Researcher: How does a small helical protein grip a surface that mixes exposed hydrophobic side chains with acidic loops? That is the problem at this site on endoribonuclease YbeY from Verrucomicrobiota.

The target is MTEKPNEQKRIQANNLCPKLRYDESEIEKLIQTLDRAGAFDAPAGELSIAFVDKDYIAQLHDQFMDDPTPTDVITFPGDPDFDQAGEIIVCPQVAQEYAQKANLSFSDELGLYLIHGYLHLCGFDDIADSDRAQMRLAEQQALEIARSANALPKFNLK

The starting minibinder is MKKKRAEILLEFAILFNNAEEEIDKEFEKFIEEVVKEIGDEKFIEYLRKKFEEYKPIFIAKRRRRQ

In silico complex, binder last:
């Protein structure tokens, strides 16, 4: 099999969480792996991903959802007419706290937040119980796709 | 100074912390700064579209709190 051509950059990441370490190319690989699998109806355009601390995400949570507590993921729909796939905003501190409490991997938890945001942009929802069940099934499918391709990013929070 | 689009989008999102009567003025100031940093007219129009979409929601929310 011939070598694949170099993949186009799909994501733009912004790290406002100074203790977080990652390789952006690994996040790019995750998103492009999910795109290429074709299992989800992913929007075209640049996907903006942001890592923010608890205060930052609580501020957004309050503004957009009337809840001043920190949350795990906030997503904003994009518009393909403007080459914008959307925005995924995640809080690594929330992922770390949950992973520690649940005895789970921090990298796996934060990766799931990105997958969750990606699936929201693909049209999945998690407010109604039936929608949430479909979201969880899609998350497991996306995790399996990513794991099979060795595309789960490694994250470190110090 | 050049900023990533992801950074500009975060700055845009917190713009809606401003008081209702100042929000249009603050958005225009924000756009003026973004234009200096990004030569991407499509992205500027995207920000304008999002601003008009979200502004009524935030105005209504602020009135409920006040």
């Amino acid at each position: 099999m011939t070598e694949k051509p170099n993949e186009q950059k799909r994501i733009q990441a912004n790290n406002l969480c100074p203790k977080l370490r990652y390789d952006e190319s690994e996040i790019e690989k995750l998103i492009q792996t999910l795109d290429r699998a074709g299992a989800f109806d992913a929007p075209a355009g640049e996907l903006s991903i942001a890592f923010v601390d608890k205060d930052y995400i609580a501020q957004l949570h309050d503004q957009f959802m009337d809840d001043p507590t920190p949350t795990d993921v906030i997503t904003f729909p994009g518009d393909p007419d403007f080459d914008q796939a959307g925005e995924i905003i995640v809080c690594p501190q929330v992922a770390q706290e949950y992973a520690q409490k649940a005895n789970l991997s921090f990298s796996d938890e934060l990766g799931l937040y990105l997958i969750h945001g990606y699936l929201h942009l693909c049209g999945f929802d998690d407010i109604a119980d039936s929608d949430r069940a479909q979201m969880r099934l899609a998350e497991q499918q996306a995790l399996e796709i990513a794991r099979s391709a060795n595309a789960l990013p490694k994250f470190n929070l110090k | 100074m050049k900023k990533k689009r992801a950074e500009i989008l975060l700055e845009f999102a917190i713009l809606f912390n401003n008081a209702e009567e100042e929000i249009d003025k603050e958005f225009e100031k924000f756009i003026e700064e973004v234009v200096k940093e990004i030569g991407d007219e499509k992205f500027i129009e995207y920000l304008r579209k999002k601003f008009e979409e979200y502004k009524p929601i935030f105005i209504a929310k602020r009135r409920r709190r006040q």

Modeller: Its first helix lies against the target's strands and a helix, while its third reaches the acidic loops. All structures and binding effects here are computed predictions, not measurements.

Researcher: Take L9R/I14A/F43T. Binder Leu9 touches target Glu87, Ile14 grazes the helix around Leu60, and Phe43 rests against Gln84.

Modeller: That variant is a large predicted loss, with no reliable placement on the target. Stripping hydrophobic surface from both helices may be responsible, but the changes cannot be separated.

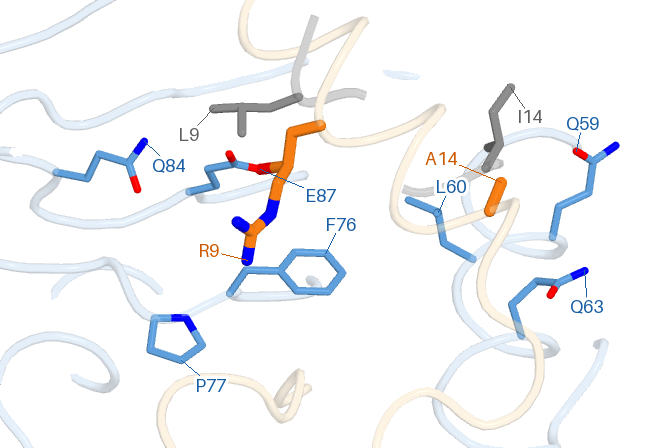
L9R and I14A near target Leu60, Gln63 and Glu87, with old side chains gray, new ones orange and target residues blue. These views use one predicted model apiece and draw its polar contacts as dashes; the discussion ignores those that don't recur across predictions.

Researcher: What about A6S? Binder Ala6 touches target Gln12, a strand residue, and hydrogen-bonds to it through the backbone.

Modeller: It is predicted to improve binding and becomes the current lead. Ser6 keeps those contacts. Elsewhere, binder Ile14 and Ile57 gain contact with target Tyr56 and Phe64, while binder Leu10 loses Val52 and Tyr46 loses its hydrogen bond to Glu87. A small hydroxyl plausibly suits this polar spot, though the contacts give no clear explanation.

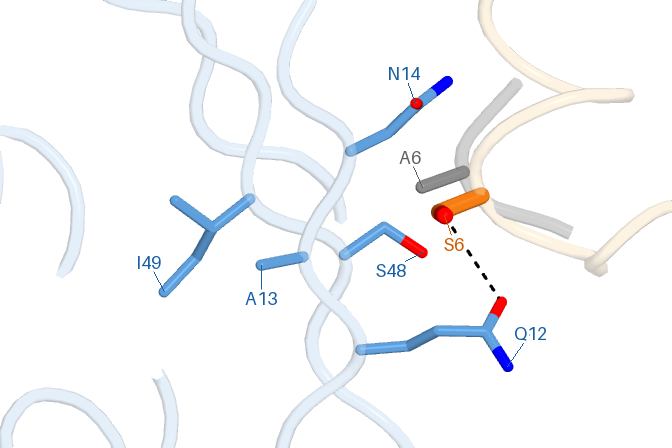
A6S beside target Gln12, Ala13 and Asn14.

Researcher: And Y54L, in the third helix? Binder Tyr54 lies against target Phe64 and Phe76.

Modeller: It ranks about the same, so Tyr54 stays. Leucine keeps Phe64 but loses Phe76, suggesting that an aromatic ring is dispensable here.

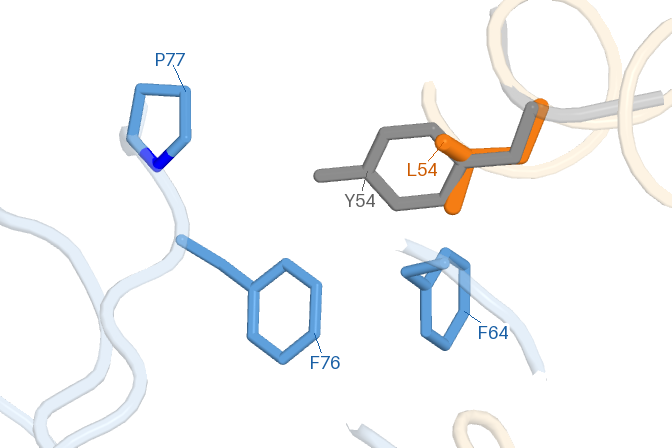
Y54L near target Phe64 and Phe76.

Researcher: What does S6Y do to the binder serine sitting against target Gln12?

Modeller: By the model, that variant is far less likely to bind, and its position is uncertain. Alanine and serine both fit, so tyrosine is probably too bulky where the binder backbone approaches the strand.

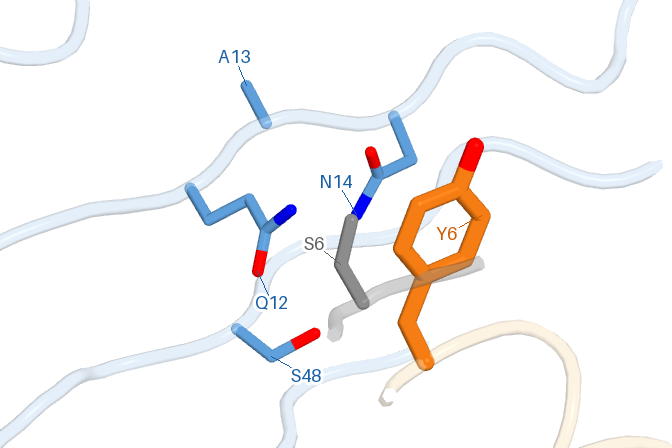
S6Y beside target Gln12, Asn14 and Ser48.

Researcher: Consider F43H, at the binder ring resting on target Gln84.

Modeller: It is a poorer predicted binder. His43 only brushes Gln84, and binder Lys4 and Ser6 lose their contacts with target Gln12. A smaller, more polar ring may cover the glutamine less well.

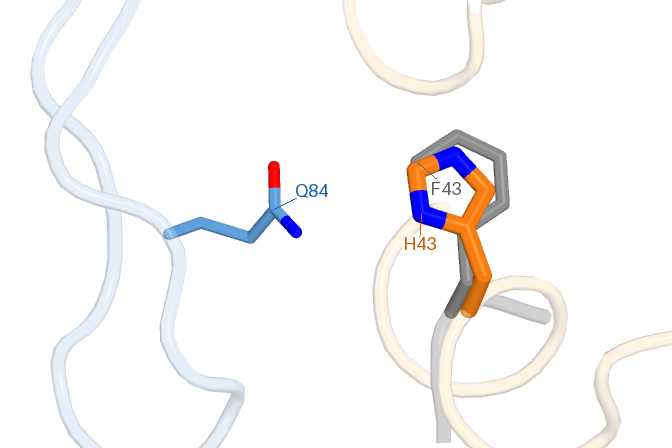
F43H beside target Gln84.

Researcher: How about L10I/E45S/K49R? Binder Leu10 nestles among target Asn14, Leu16, Ala50, Tyr56 and Ile89. Binder Glu45 and Lys49 touch Phe82, and Lys49 forms a salt bridge with Asp79.

Modeller: Together they are predicted to impair binding. Ser45 and Arg49 preserve the old contacts, but Ile10 loses Asn14 and Ile89. Binder Ile57 also loses target Phe64, although new hydrogen bonds appear to Gln63 and Glu87. Isoleucine's branching near the backbone may fit the pocket poorly, but that change is not isolated.

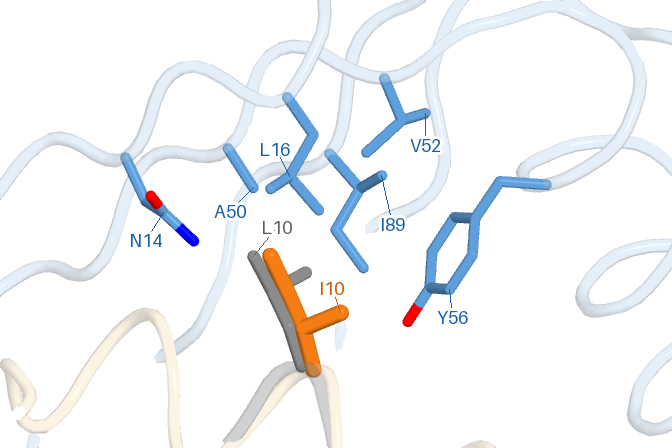
L10I among target Leu16, Ala50, Tyr56 and Ile89.

Researcher: What if F43L puts leucine in place of the binder ring on target Gln84?

Modeller: It ranks far lower, and no dependable complex emerges. Hydrophobicity alone seems insufficient, perhaps because a flat ring can lie along glutamine's side chain.

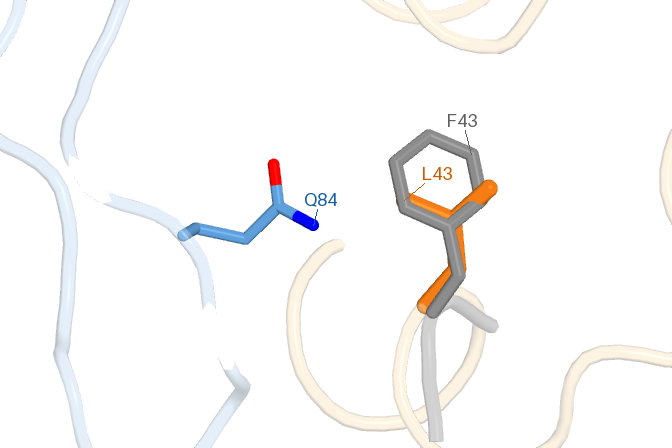
F43L beside target Gln84.

Researcher: And F43I, at that same contact with target Gln84?

Modeller: That is a large predicted loss too, with no settled placement. Histidine costs less than either aliphatic residue, which supports a preference for a ring.

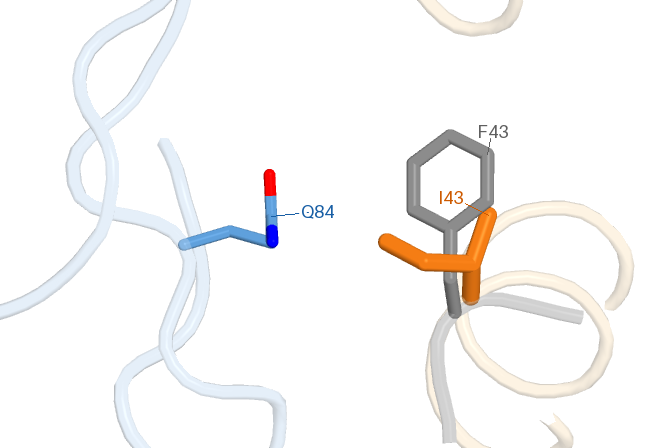
F43I beside target Gln84.

Researcher: Take I14M/K50L/R64K. Binder Ile14 touches target Tyr56 and Leu60, Lys50 hydrogen-bonds to the backbone of Pro77, and Arg64 pairs with Asp66.

Modeller: The variant is a much poorer predicted binder and cannot be placed with confidence. Leucine cannot donate lysine's side-chain hydrogen bond, making K50L a suspect, though this combination cannot establish that.

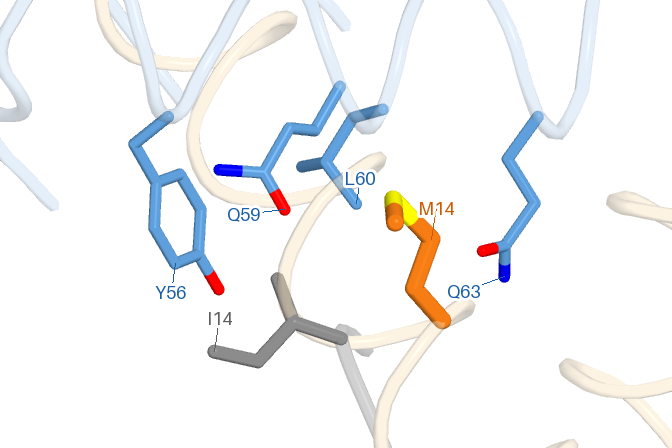
I14M, overlaid on the earlier design's pose, near target Tyr56, Gln59 and Leu60.

Researcher: What about R5F/Y46F/K49R? Binder Arg5 makes a backbone hydrogen bond to target Gln12 and a salt bridge with Glu46. Binder Tyr46 lies along Gly78, Asp79, Phe82 and Gln84, while Lys49 contacts Asp79 and Phe82.

Modeller: These changes are predicted to impair binding severely, leaving the arrangement unresolved. Losing Arg5's charge or Tyr46's hydroxyl could matter on this acidic surface, but no single change can be blamed.

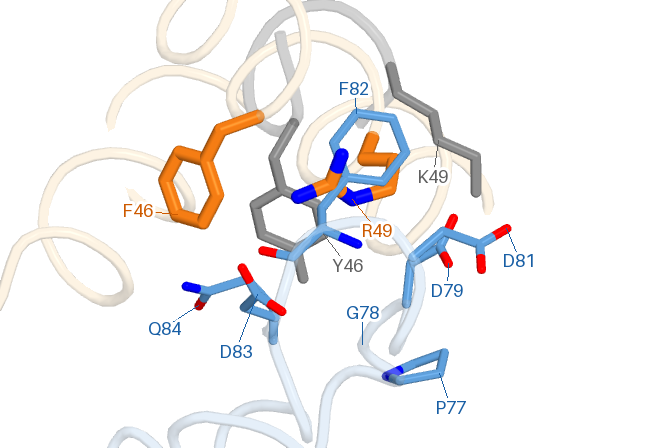
Y46F and K49R, overlaid on the earlier design's pose, near target Asp79, Phe82 and Gln84.

Researcher: E7K reverses a charge in the first helix, where binder Glu7 touches target Asn14. What follows?

Modeller: It ranks far lower, with no trustworthy placement. That contact does not explain so large an effect. One possibility is that another positive charge unsettles the binder's already basic N-terminal region.

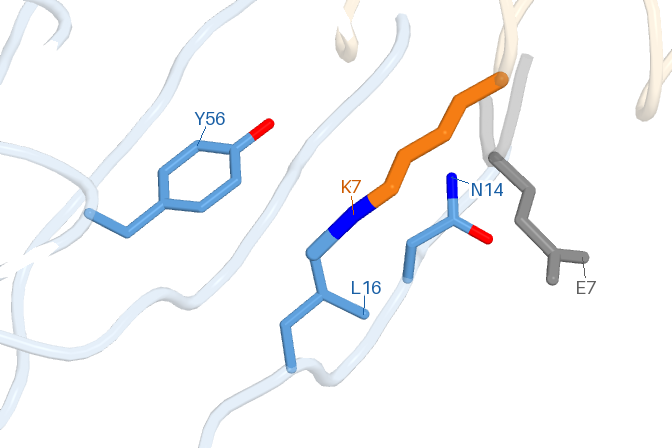
E7K near target Asn14, Leu16 and Tyr56.

Researcher: And L10E? Binder Leu10 occupies the pocket lined by target Leu16, Ala50, Tyr56 and Ile89.

Modeller: The model makes it far less likely to bind and finds no convincing complex. Burying a carboxylate among hydrophobic side chains would probably cost too much lost hydration.

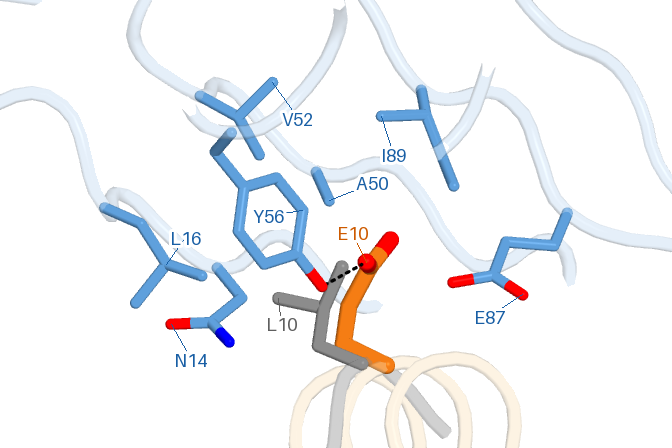
L10E among target Leu16, Ala50, Tyr56 and Ile89.

Researcher: What does K50I do? Binder Lys50 donates the hydrogen bond to target Pro77's backbone.

Modeller: It brings a large predicted loss, and the binder's position becomes uncertain. Like leucine, isoleucine has neither the charge nor the donor group, so this strengthens the suspicion about K50L.

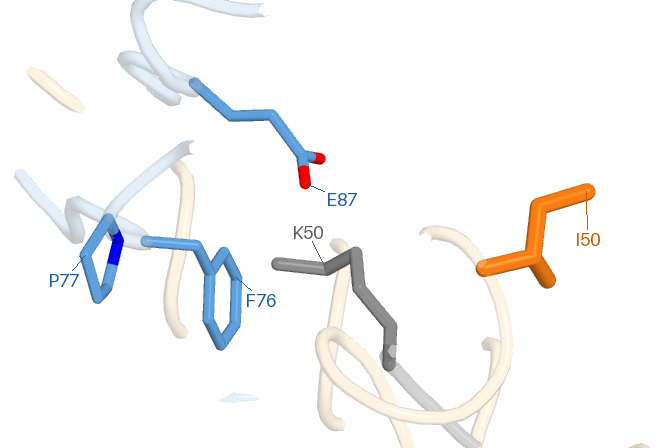
K50I, overlaid on the earlier design's pose, near target Phe76, Pro77 and Glu87.

Researcher: Consider A13K, in the first helix. Binder Ala13 has a backbone hydrogen bond with target Gln63.

Modeller: This is a large predicted gain and becomes the current lead. In place of that bond, Lys13 runs past target Leu60, Phe64 and Phe76 and forms a salt bridge with Glu87. Lysine seems to suit both halves of this spot, its hydrocarbon stem covering hydrophobic surface while its charged tip reaches the acid.

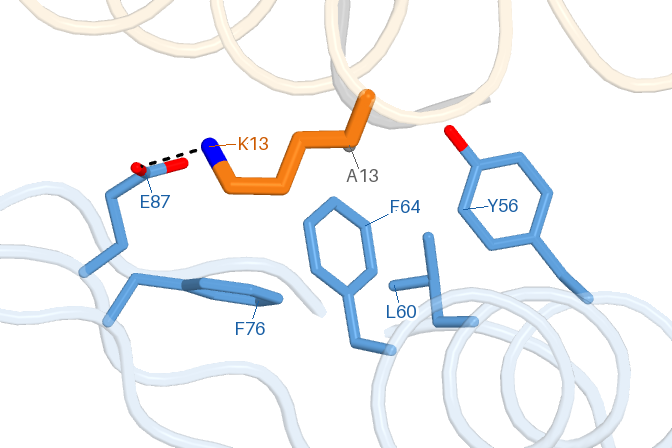
A13K among target Leu60, Phe64, Phe76 and Glu87.

Researcher: How about I14M/E45A/R64K? Binder Ile14 now touches target Tyr56, Glu45 touches Phe82, and Arg64 pairs with Asp66.

Modeller: It ranks higher and takes over as the current lead. Met14 spans target Tyr56, Gln59 and Leu60, while Ala45 and Lys64 keep the old contacts. Binder Asn17 gains contact with Gln59 and Gln63, though Phe58 loses Gln63. Methionine's reach may help, as may removing an acid near the acidic loop, but the credit belongs to the group. I14M and R64K also appeared in the earlier loss with K50L, so their company evidently matters.

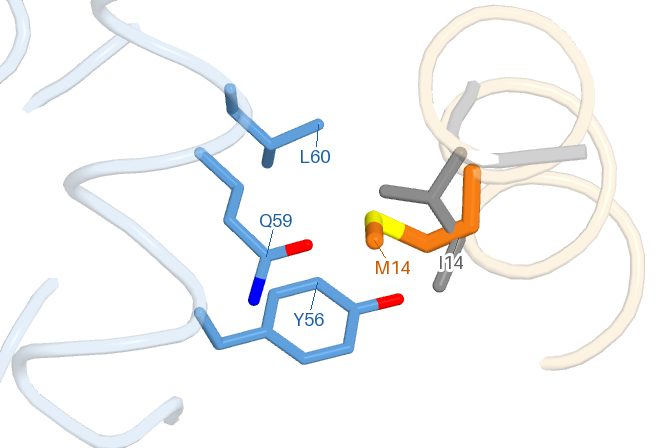
I14M beside target Tyr56, Gln59 and Leu60.

Researcher: And V35A/K36E/I59E? Binder Val35 and Lys36 are in the second helix, Ile59 is in the third, and none steadily touches the target.

Modeller: Predicted binding is essentially unchanged, so the current lead stays. The new residues make no lasting target contact either, which probably explains the tolerance.

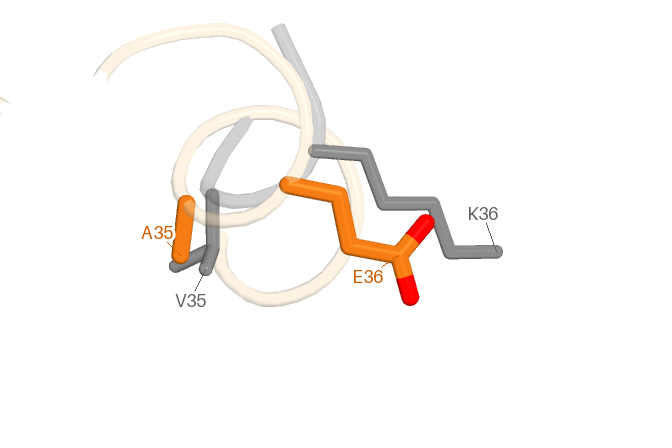
V35A and K36E, with no target residue close enough to be drawn.

Researcher: Which design comes out best overall?

Modeller: The one carrying A6S/A13K/I14M/E45A/R64K. It is a far better predicted binder than the start, with a confidently modelled interface in which binder Ser6 also makes a side-chain hydrogen bond to target Gln12.

Its sequence is MKKKRSEILLEFKMLFNNAEEEIDKEFEKFIEEVVKEIGDEKFIAYLRKKFEEYKPIFIAKRRKRQ

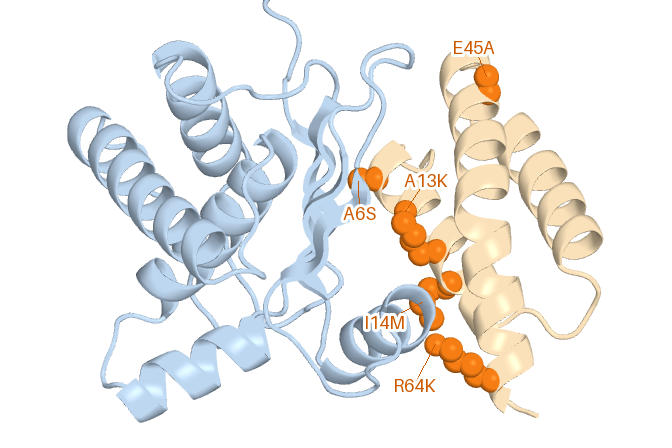
The whole final complex, with the target pale blue, the binder pale orange and side chains that differ from the start as orange spheres.

Researcher: So what does this target want from a binder?

Modeller: In the binder's first helix, the predictions favor a small residue, preferably serine, at position 6, glutamate over lysine at 7, and leucine at 10 for the hydrophobic pocket. Lysine at 13 gives the clearest gain, crossing the target's phenylalanines to reach Glu87. Methionine at 14 fits, though its support comes from a combined change.

In the third helix, they favor phenylalanine at 43 against target Gln84 and lysine at 50 for the Pro77 backbone. Binder Tyr46 covers the loop around target Phe82, and basic residues at 5, 42, 49, 61 and 64 meet target acids, though their individual contributions are untested. Position 54 tolerates leucine.

They disfavor bulk at 6, an acid at 10, loss of the ring at 43, and an aliphatic replacement at 50.